Changing a nanobody at the surface of the PhiH1 repressor-like protein

The starting design is a nanobody of 116 residues, modelled against the strands and nearby loops of the PhiH1 repressor-like protein. Every structure here is predicted, and every binding outcome is inferred from those predictions rather than measured.

Target: MRYSGDWMVLADDRILEYIRENESGRPTAMAESGYVRYSRQYVHQRCKKLTKHGLLKHLGNGVYIITERGEGYLNGEIDTSEDAPDEVEPVFDEDNGPSVGENHEQV

Starting design: QLQLVESGGGLVQAGGSLRLSCTASGSASFMGWFRQGPGKEREFVAVIFLRSGIAYYVDSVKGRFTISRDNAKNTLYLQMNSLKSEDTAVYYCAAATRPNIYKAYWGKGTRVTVSS

The binder's F30, F44, V47 and F49 cover a hydrophobic patch formed by target L59, V63 and I65. Binder R51 and S52 hydrogen-bond to E23 in a target loop, while binder Y56 lies against target R26 and V63, and binder Y102 rests on target T67. This design is the first baseline, the best so far, and each variant makes its changes to whichever binder is the baseline at the time.

What does Y56L do? The variant is less likely to bind, by the model. Tyrosine lies against target R26 and V63, and with leucine the binder cannot be placed reliably. A broad, flat ring may suit that surface better than a short, branched chain.

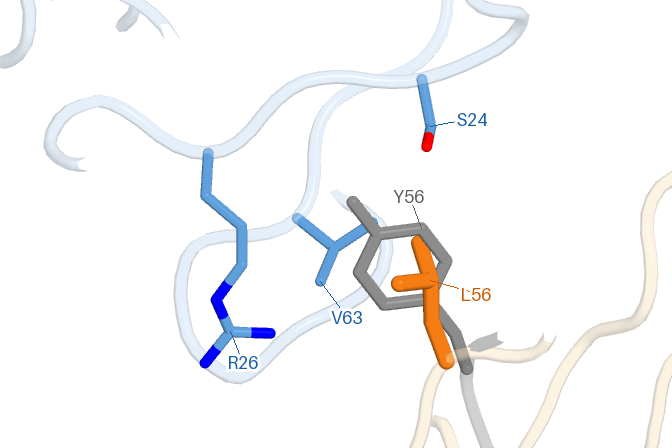
Y56L beside target S24, R26 and V63, with the old side chain gray, the new one orange and target residues blue. Each close-up shows one of several predicted models, with close polar atoms joined by dashes; the text counts only contacts that most of the models share.

How do F30A, F49H and Y56W fare together? A weaker binder is expected. The two phenylalanines cover much of the target's hydrophobic patch, and shrinking one while making the other polar plausibly weakens that cover. No dependable pose emerges to show what tryptophan does.

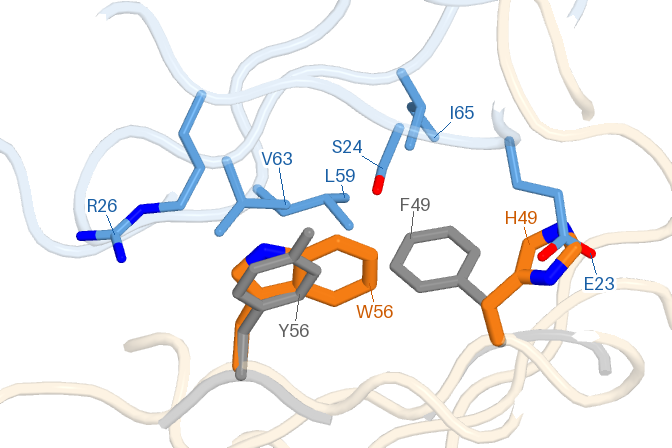
F49H and Y56W laid onto the baseline pose, near target E23, R26, V63 and I65.

What follows from F49K, P99R and Y102L? The model makes binding less likely. Lysine puts a charge where F49 meets target V63 and I65, and leucine replaces the ring on target T67, while P99 has no stable contact to lose. The new pose is uncertain, so the cause stays open.

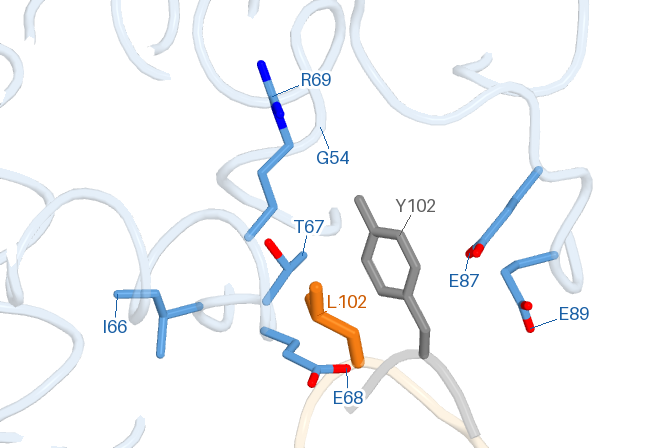
Y102L laid onto the baseline pose, near target I66, T67 and E68.

What about R51N, R98Y and N100R? This variant is about as likely to bind as the baseline, by the model, and is not kept. Asparagine gives up the salt bridge to target E23 but still hydrogen-bonds to it, and binder positions 98 and 100 contribute little contact either way. The pose shifts, adding contacts with target V91, F92 and P98 that may offset the loss.

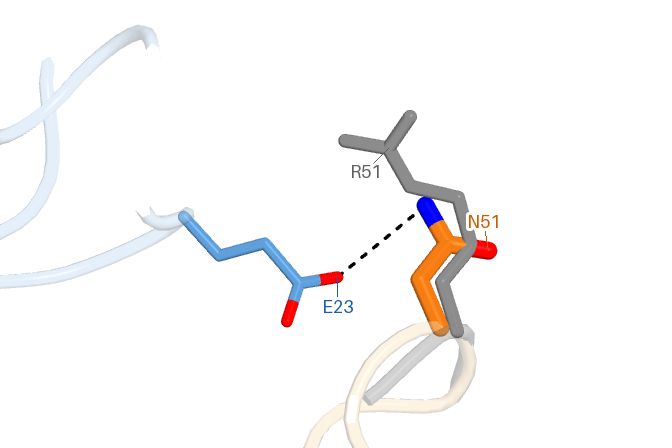
R51N beside target E23, with the old binder laid onto the new pose.

Where do F30L, R51H and S52K lead? They give an expected weaker binder. The changes replace both the ring on target L59 and I65 and the pair holding target E23. Any of them could be responsible, and the model finds no trustworthy placement.

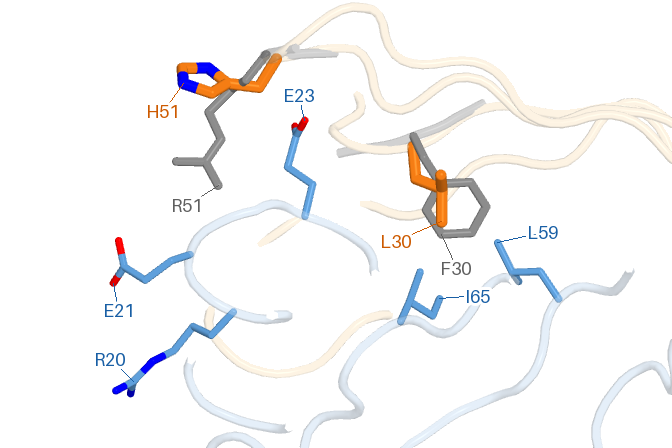
F30L and R51H laid onto the baseline pose, near target E21, E23, L59 and I65.

What happens with S52T, Y102E and K103R? The variant is far more likely to bind, by the model, and becomes the baseline. Threonine keeps serine's hydrogen bonds to target E23 and, with its extra methyl group, also nestles against it. Binder E102 trades the ring's contact with target T67 for a place near the like-charged target E68, and R103 only grazes target D95 and N96.

As the pose shifts, binder Y56 meets target S24, binder R98 bonds to the backbone of target I66, and binder A104 meets target F92. The gain may lie in this overall fit, but no single change can be credited.

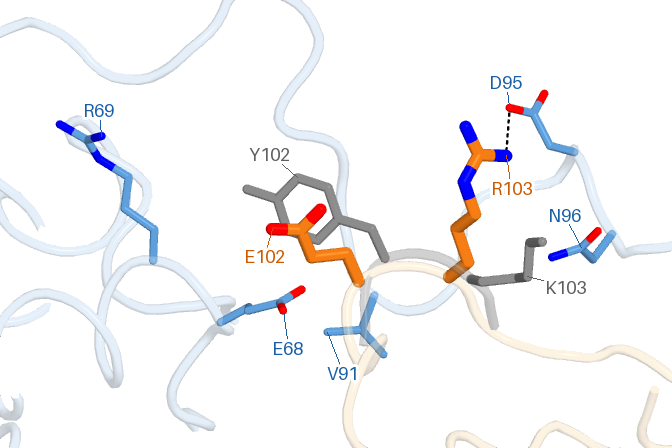
Y102E and K103R near target E68, D95 and N96, with the old binder laid onto the new pose.

How does I101R fare alone? It is expected to be a weaker binder. Isoleucine sits against target I65 and T67, whereas arginine only brushes target E68. The pose moves and binder R98 loses its bond to target I66, so contacts seem to be surrendered with little in return.

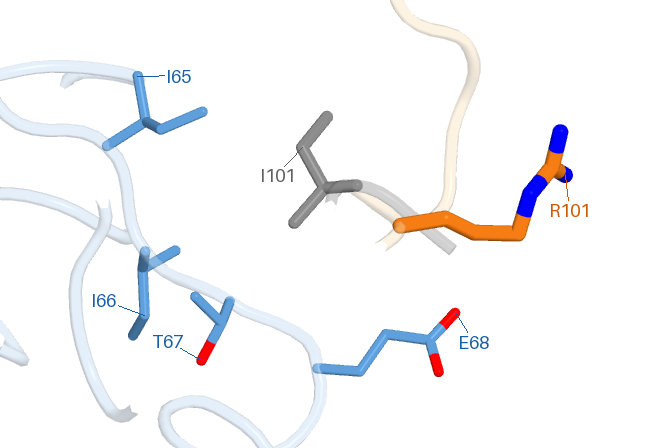
I101R near target I65, I66, T67 and E68.

And L50R, P99R and I101R together? Binding is more likely, by the model, and all three changes enter the baseline. This time R101 replaces isoleucine's packing with a salt bridge to target E71 and a hydrogen bond to the backbone of target I66, which binder R98 releases.

Binder position 50 still only skims target E23, and R99 has no lasting contact. Arginine at 101 therefore seems to depend on one or both companions, though the contacts do not show how.

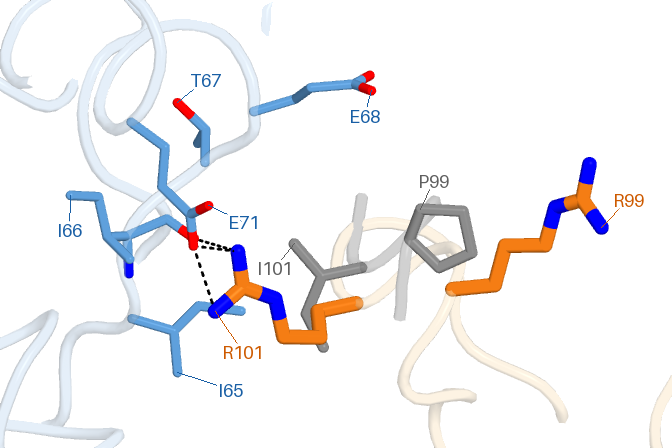
I101R and P99R near target I65, I66, T67, E68 and E71.

What comes of T52S, R101V and E102Y? A much weaker binder is expected. Serine keeps the hydrogen bonds to target E23 but loses the close packing. Valine settles on target I65 and T67, and tyrosine on target T67 and V91, in a shifted pose. Those contacts apparently cannot replace the bridge to target E71 and the bonds to the target backbone at I66 and E68.

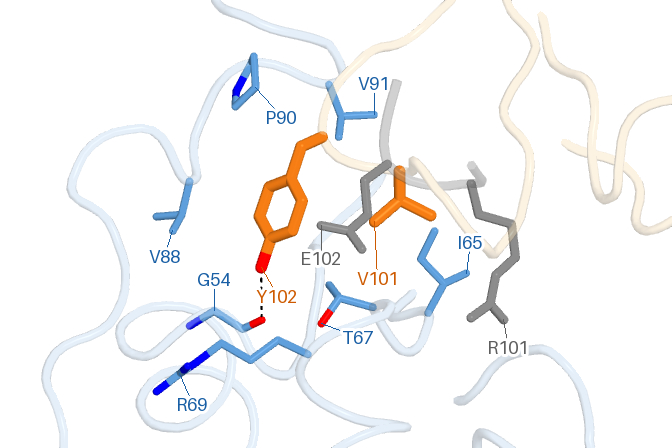
E102Y and R101V near target I65, T67 and V91.

How do S29Y, R51Y and Y56E compare? By the model, the variant is far less likely to bind. Both new tyrosines touch target E23, and E56 gains a salt bridge to target R26. However, R51's bond to the backbone of target E21 and Y56's bond to target S24 disappear, and the altered pose costs binder Y57 and R101 their bonds to target R26 and I66. A new charge pair does not guarantee a better interface.

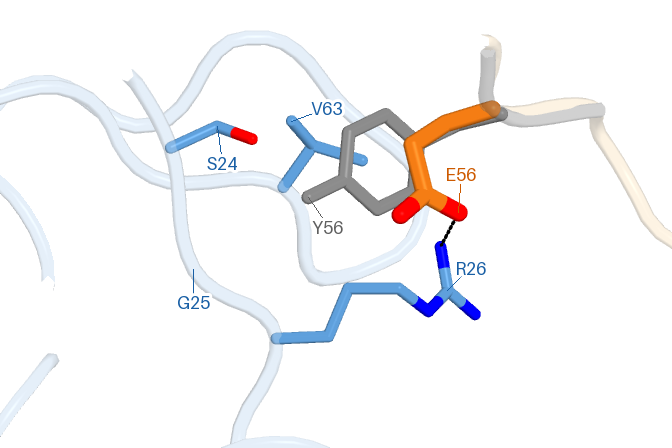
Y56E near target S24, G25, R26 and V63.

What do Y56T, R101Y and E102K bring? The expected result is a much weaker binder. They remove the ring on target S24, R26 and V63 along with the side chains bonding to target I66, E68 and E71. The predicted pose is too uncertain to reveal any replacement contacts.

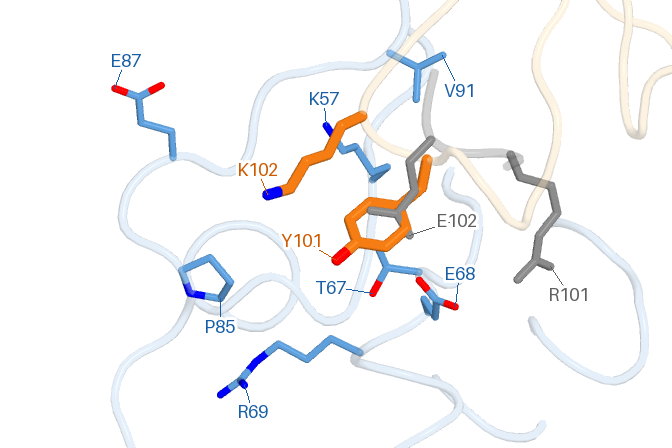
R101Y and E102K laid onto the baseline pose, near target K57, T67 and E68.

What does R51T do by itself? It makes binding far less likely, by the model. Threonine still touches and hydrogen-bonds to target E23, but arginine's bond to the backbone of target E21 is gone. Long reach, and perhaps positive charge beside these acidic residues, seems to matter in this baseline.

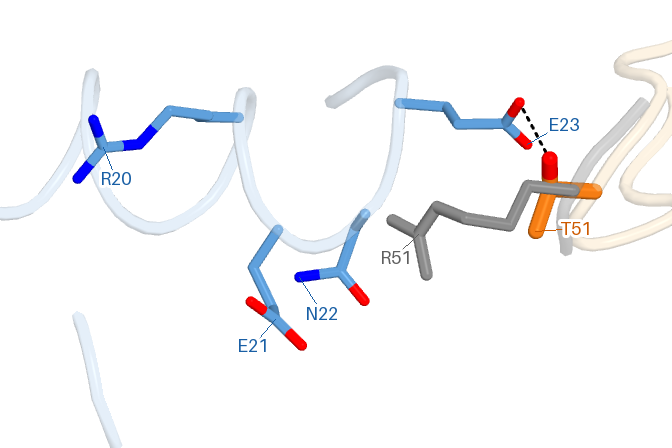
R51T near target R20, E21, N22 and E23.

And R101Y by itself? This variant is expected to be a much weaker binder. Tyrosine lies against target K57 instead of bonding to target I66 and E71. The binder shifts, its E102 loses hold of target T67 and E68, and its Y57 lets go of target R26. Binder R99 takes over the bridge to target E71, which suggests that this charge pair alone is not enough.

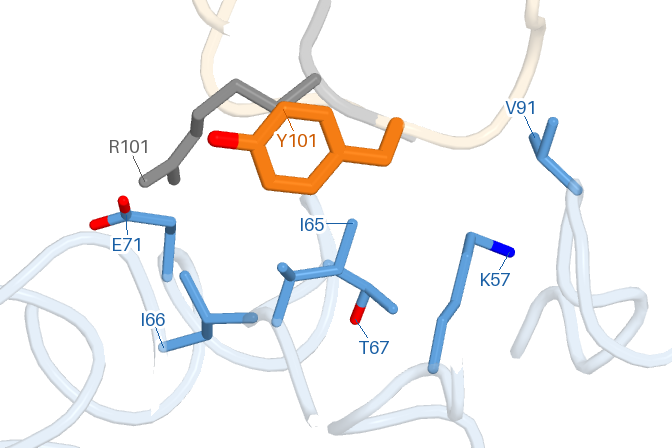
R101Y near target K57, I66, T67 and E71.

Where do S29A, F30Y and R101N leave the design? It is less likely to bind, by the model. Alanine loses a faint touch on target E23, and Y30 keeps target I65 but not L59 or F92. Asparagine, short and neutral, makes none of R101's contacts. The rearranged pose gains bonds from the binder's backbone to target K57 and E68, but these apparently do not make up for what binder positions 57, 101 and 102 lose.

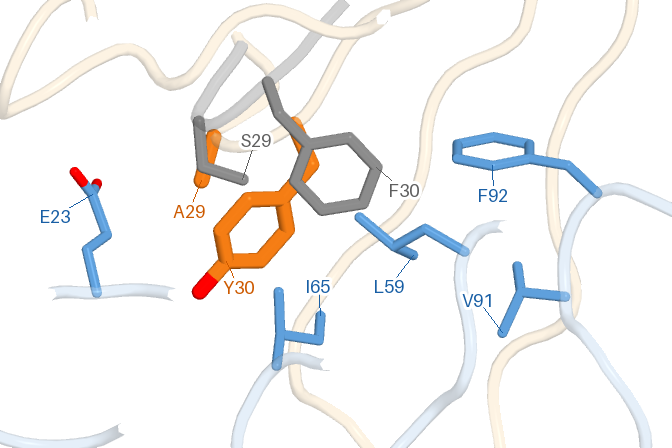
F30Y and S29A near target E23, L59, I65 and F92.

What does F30Y do alone? A stronger binder is expected, and the change joins the baseline. Tyrosine stays on target L59 and I65 and loses phenylalanine's contact with target F92. Its hydroxyl shows no new hydrogen bond, so the contacts do not explain the gain. A change from a losing combination can still help on its own.

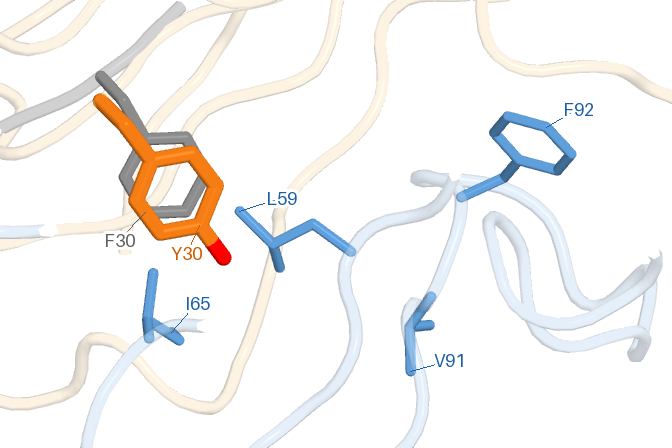
F30Y near target L59, I65, V91 and F92.

How do R51H, Y56W and R101V turn out? The model finds binding far less likely. Tryptophan keeps most of tyrosine's contacts, but histidine lacks the bond to target E21, and valine touches target I65 in place of bonding to I66 and E71. The pose also moves. Losing the arginines is a plausible cause, though the changes are not separated.

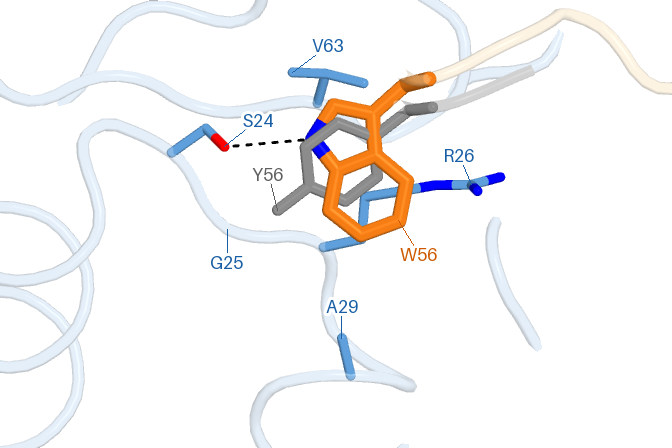
Y56W near target S24, R26 and V63.

What results from T52V, Y56Q and A104I? The variant is expected to be a far weaker binder. Valine resembles threonine in shape but has no hydroxyl, and the hydrogen bonds from position 52 to target E23 vanish. Glutamine still bonds to target S24 but no longer lies against target R26, while isoleucine reaches target K57. The shifted pose adds salt bridges to target E23 and R26 but draws binder F49 off target V63, suggesting a poorer fit overall.

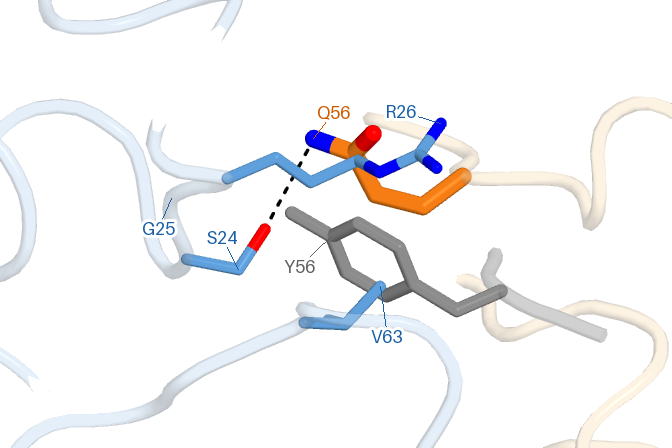
Y56Q near target S24, G25, R26 and V63.

The best design overall carries F30Y, L50R, S52T, P99R, I101R, Y102E and K103R. Its interface is confidently predicted, and by the model it is far more likely to bind than the starting design.

Final design: QLQLVESGGGLVQAGGSLRLSCTASGSASYMGWFRQGPGKEREFVAVIFRRTGIAYYVDSVKGRFTISRDNAKNTLYLQMNSLKSEDTAVYYCAAATRRNRERAYWGKGTRVTVSS

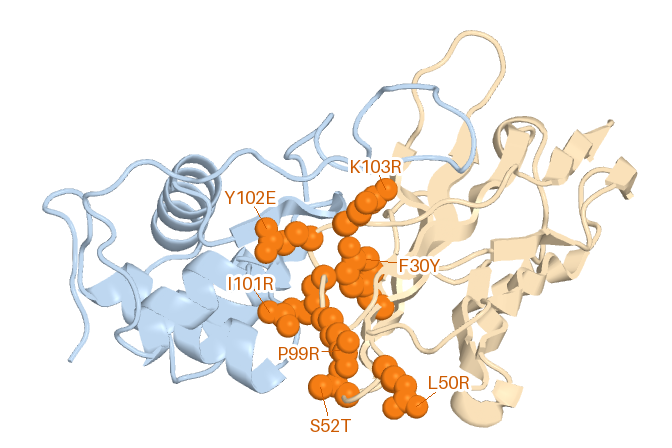
The whole final complex, with the target pale blue, the binder pale orange and side chains that differ from the start as orange spheres.

The predictions favor aromatic cover for the target's L59, V63 and I65, flanked by polar anchors. The cover comes from binder Y30, F44 and F49, together with Y56, which also lies against target R26 and bonds to target S24. On one flank, they favor arginine at binder position 51, reaching the backbone of target E21, and threonine at 52, bonding and packing against target E23. On the other, they favor binder R101, in the company of R50 and R99, for target I66 and E71. Binder E102 holds target T67 and the backbone of E68 despite the like charge, although it is never changed alone.

The predictions argue against replacing either anchoring arginine once its bonds are in place. They also disfavor every tested variant that replaces binder F49 or Y56, though only Y56L is tried in isolation. Above all, they discourage trading hydrogen bonds to the target's backbone for extra hydrophobic contact or a new salt bridge.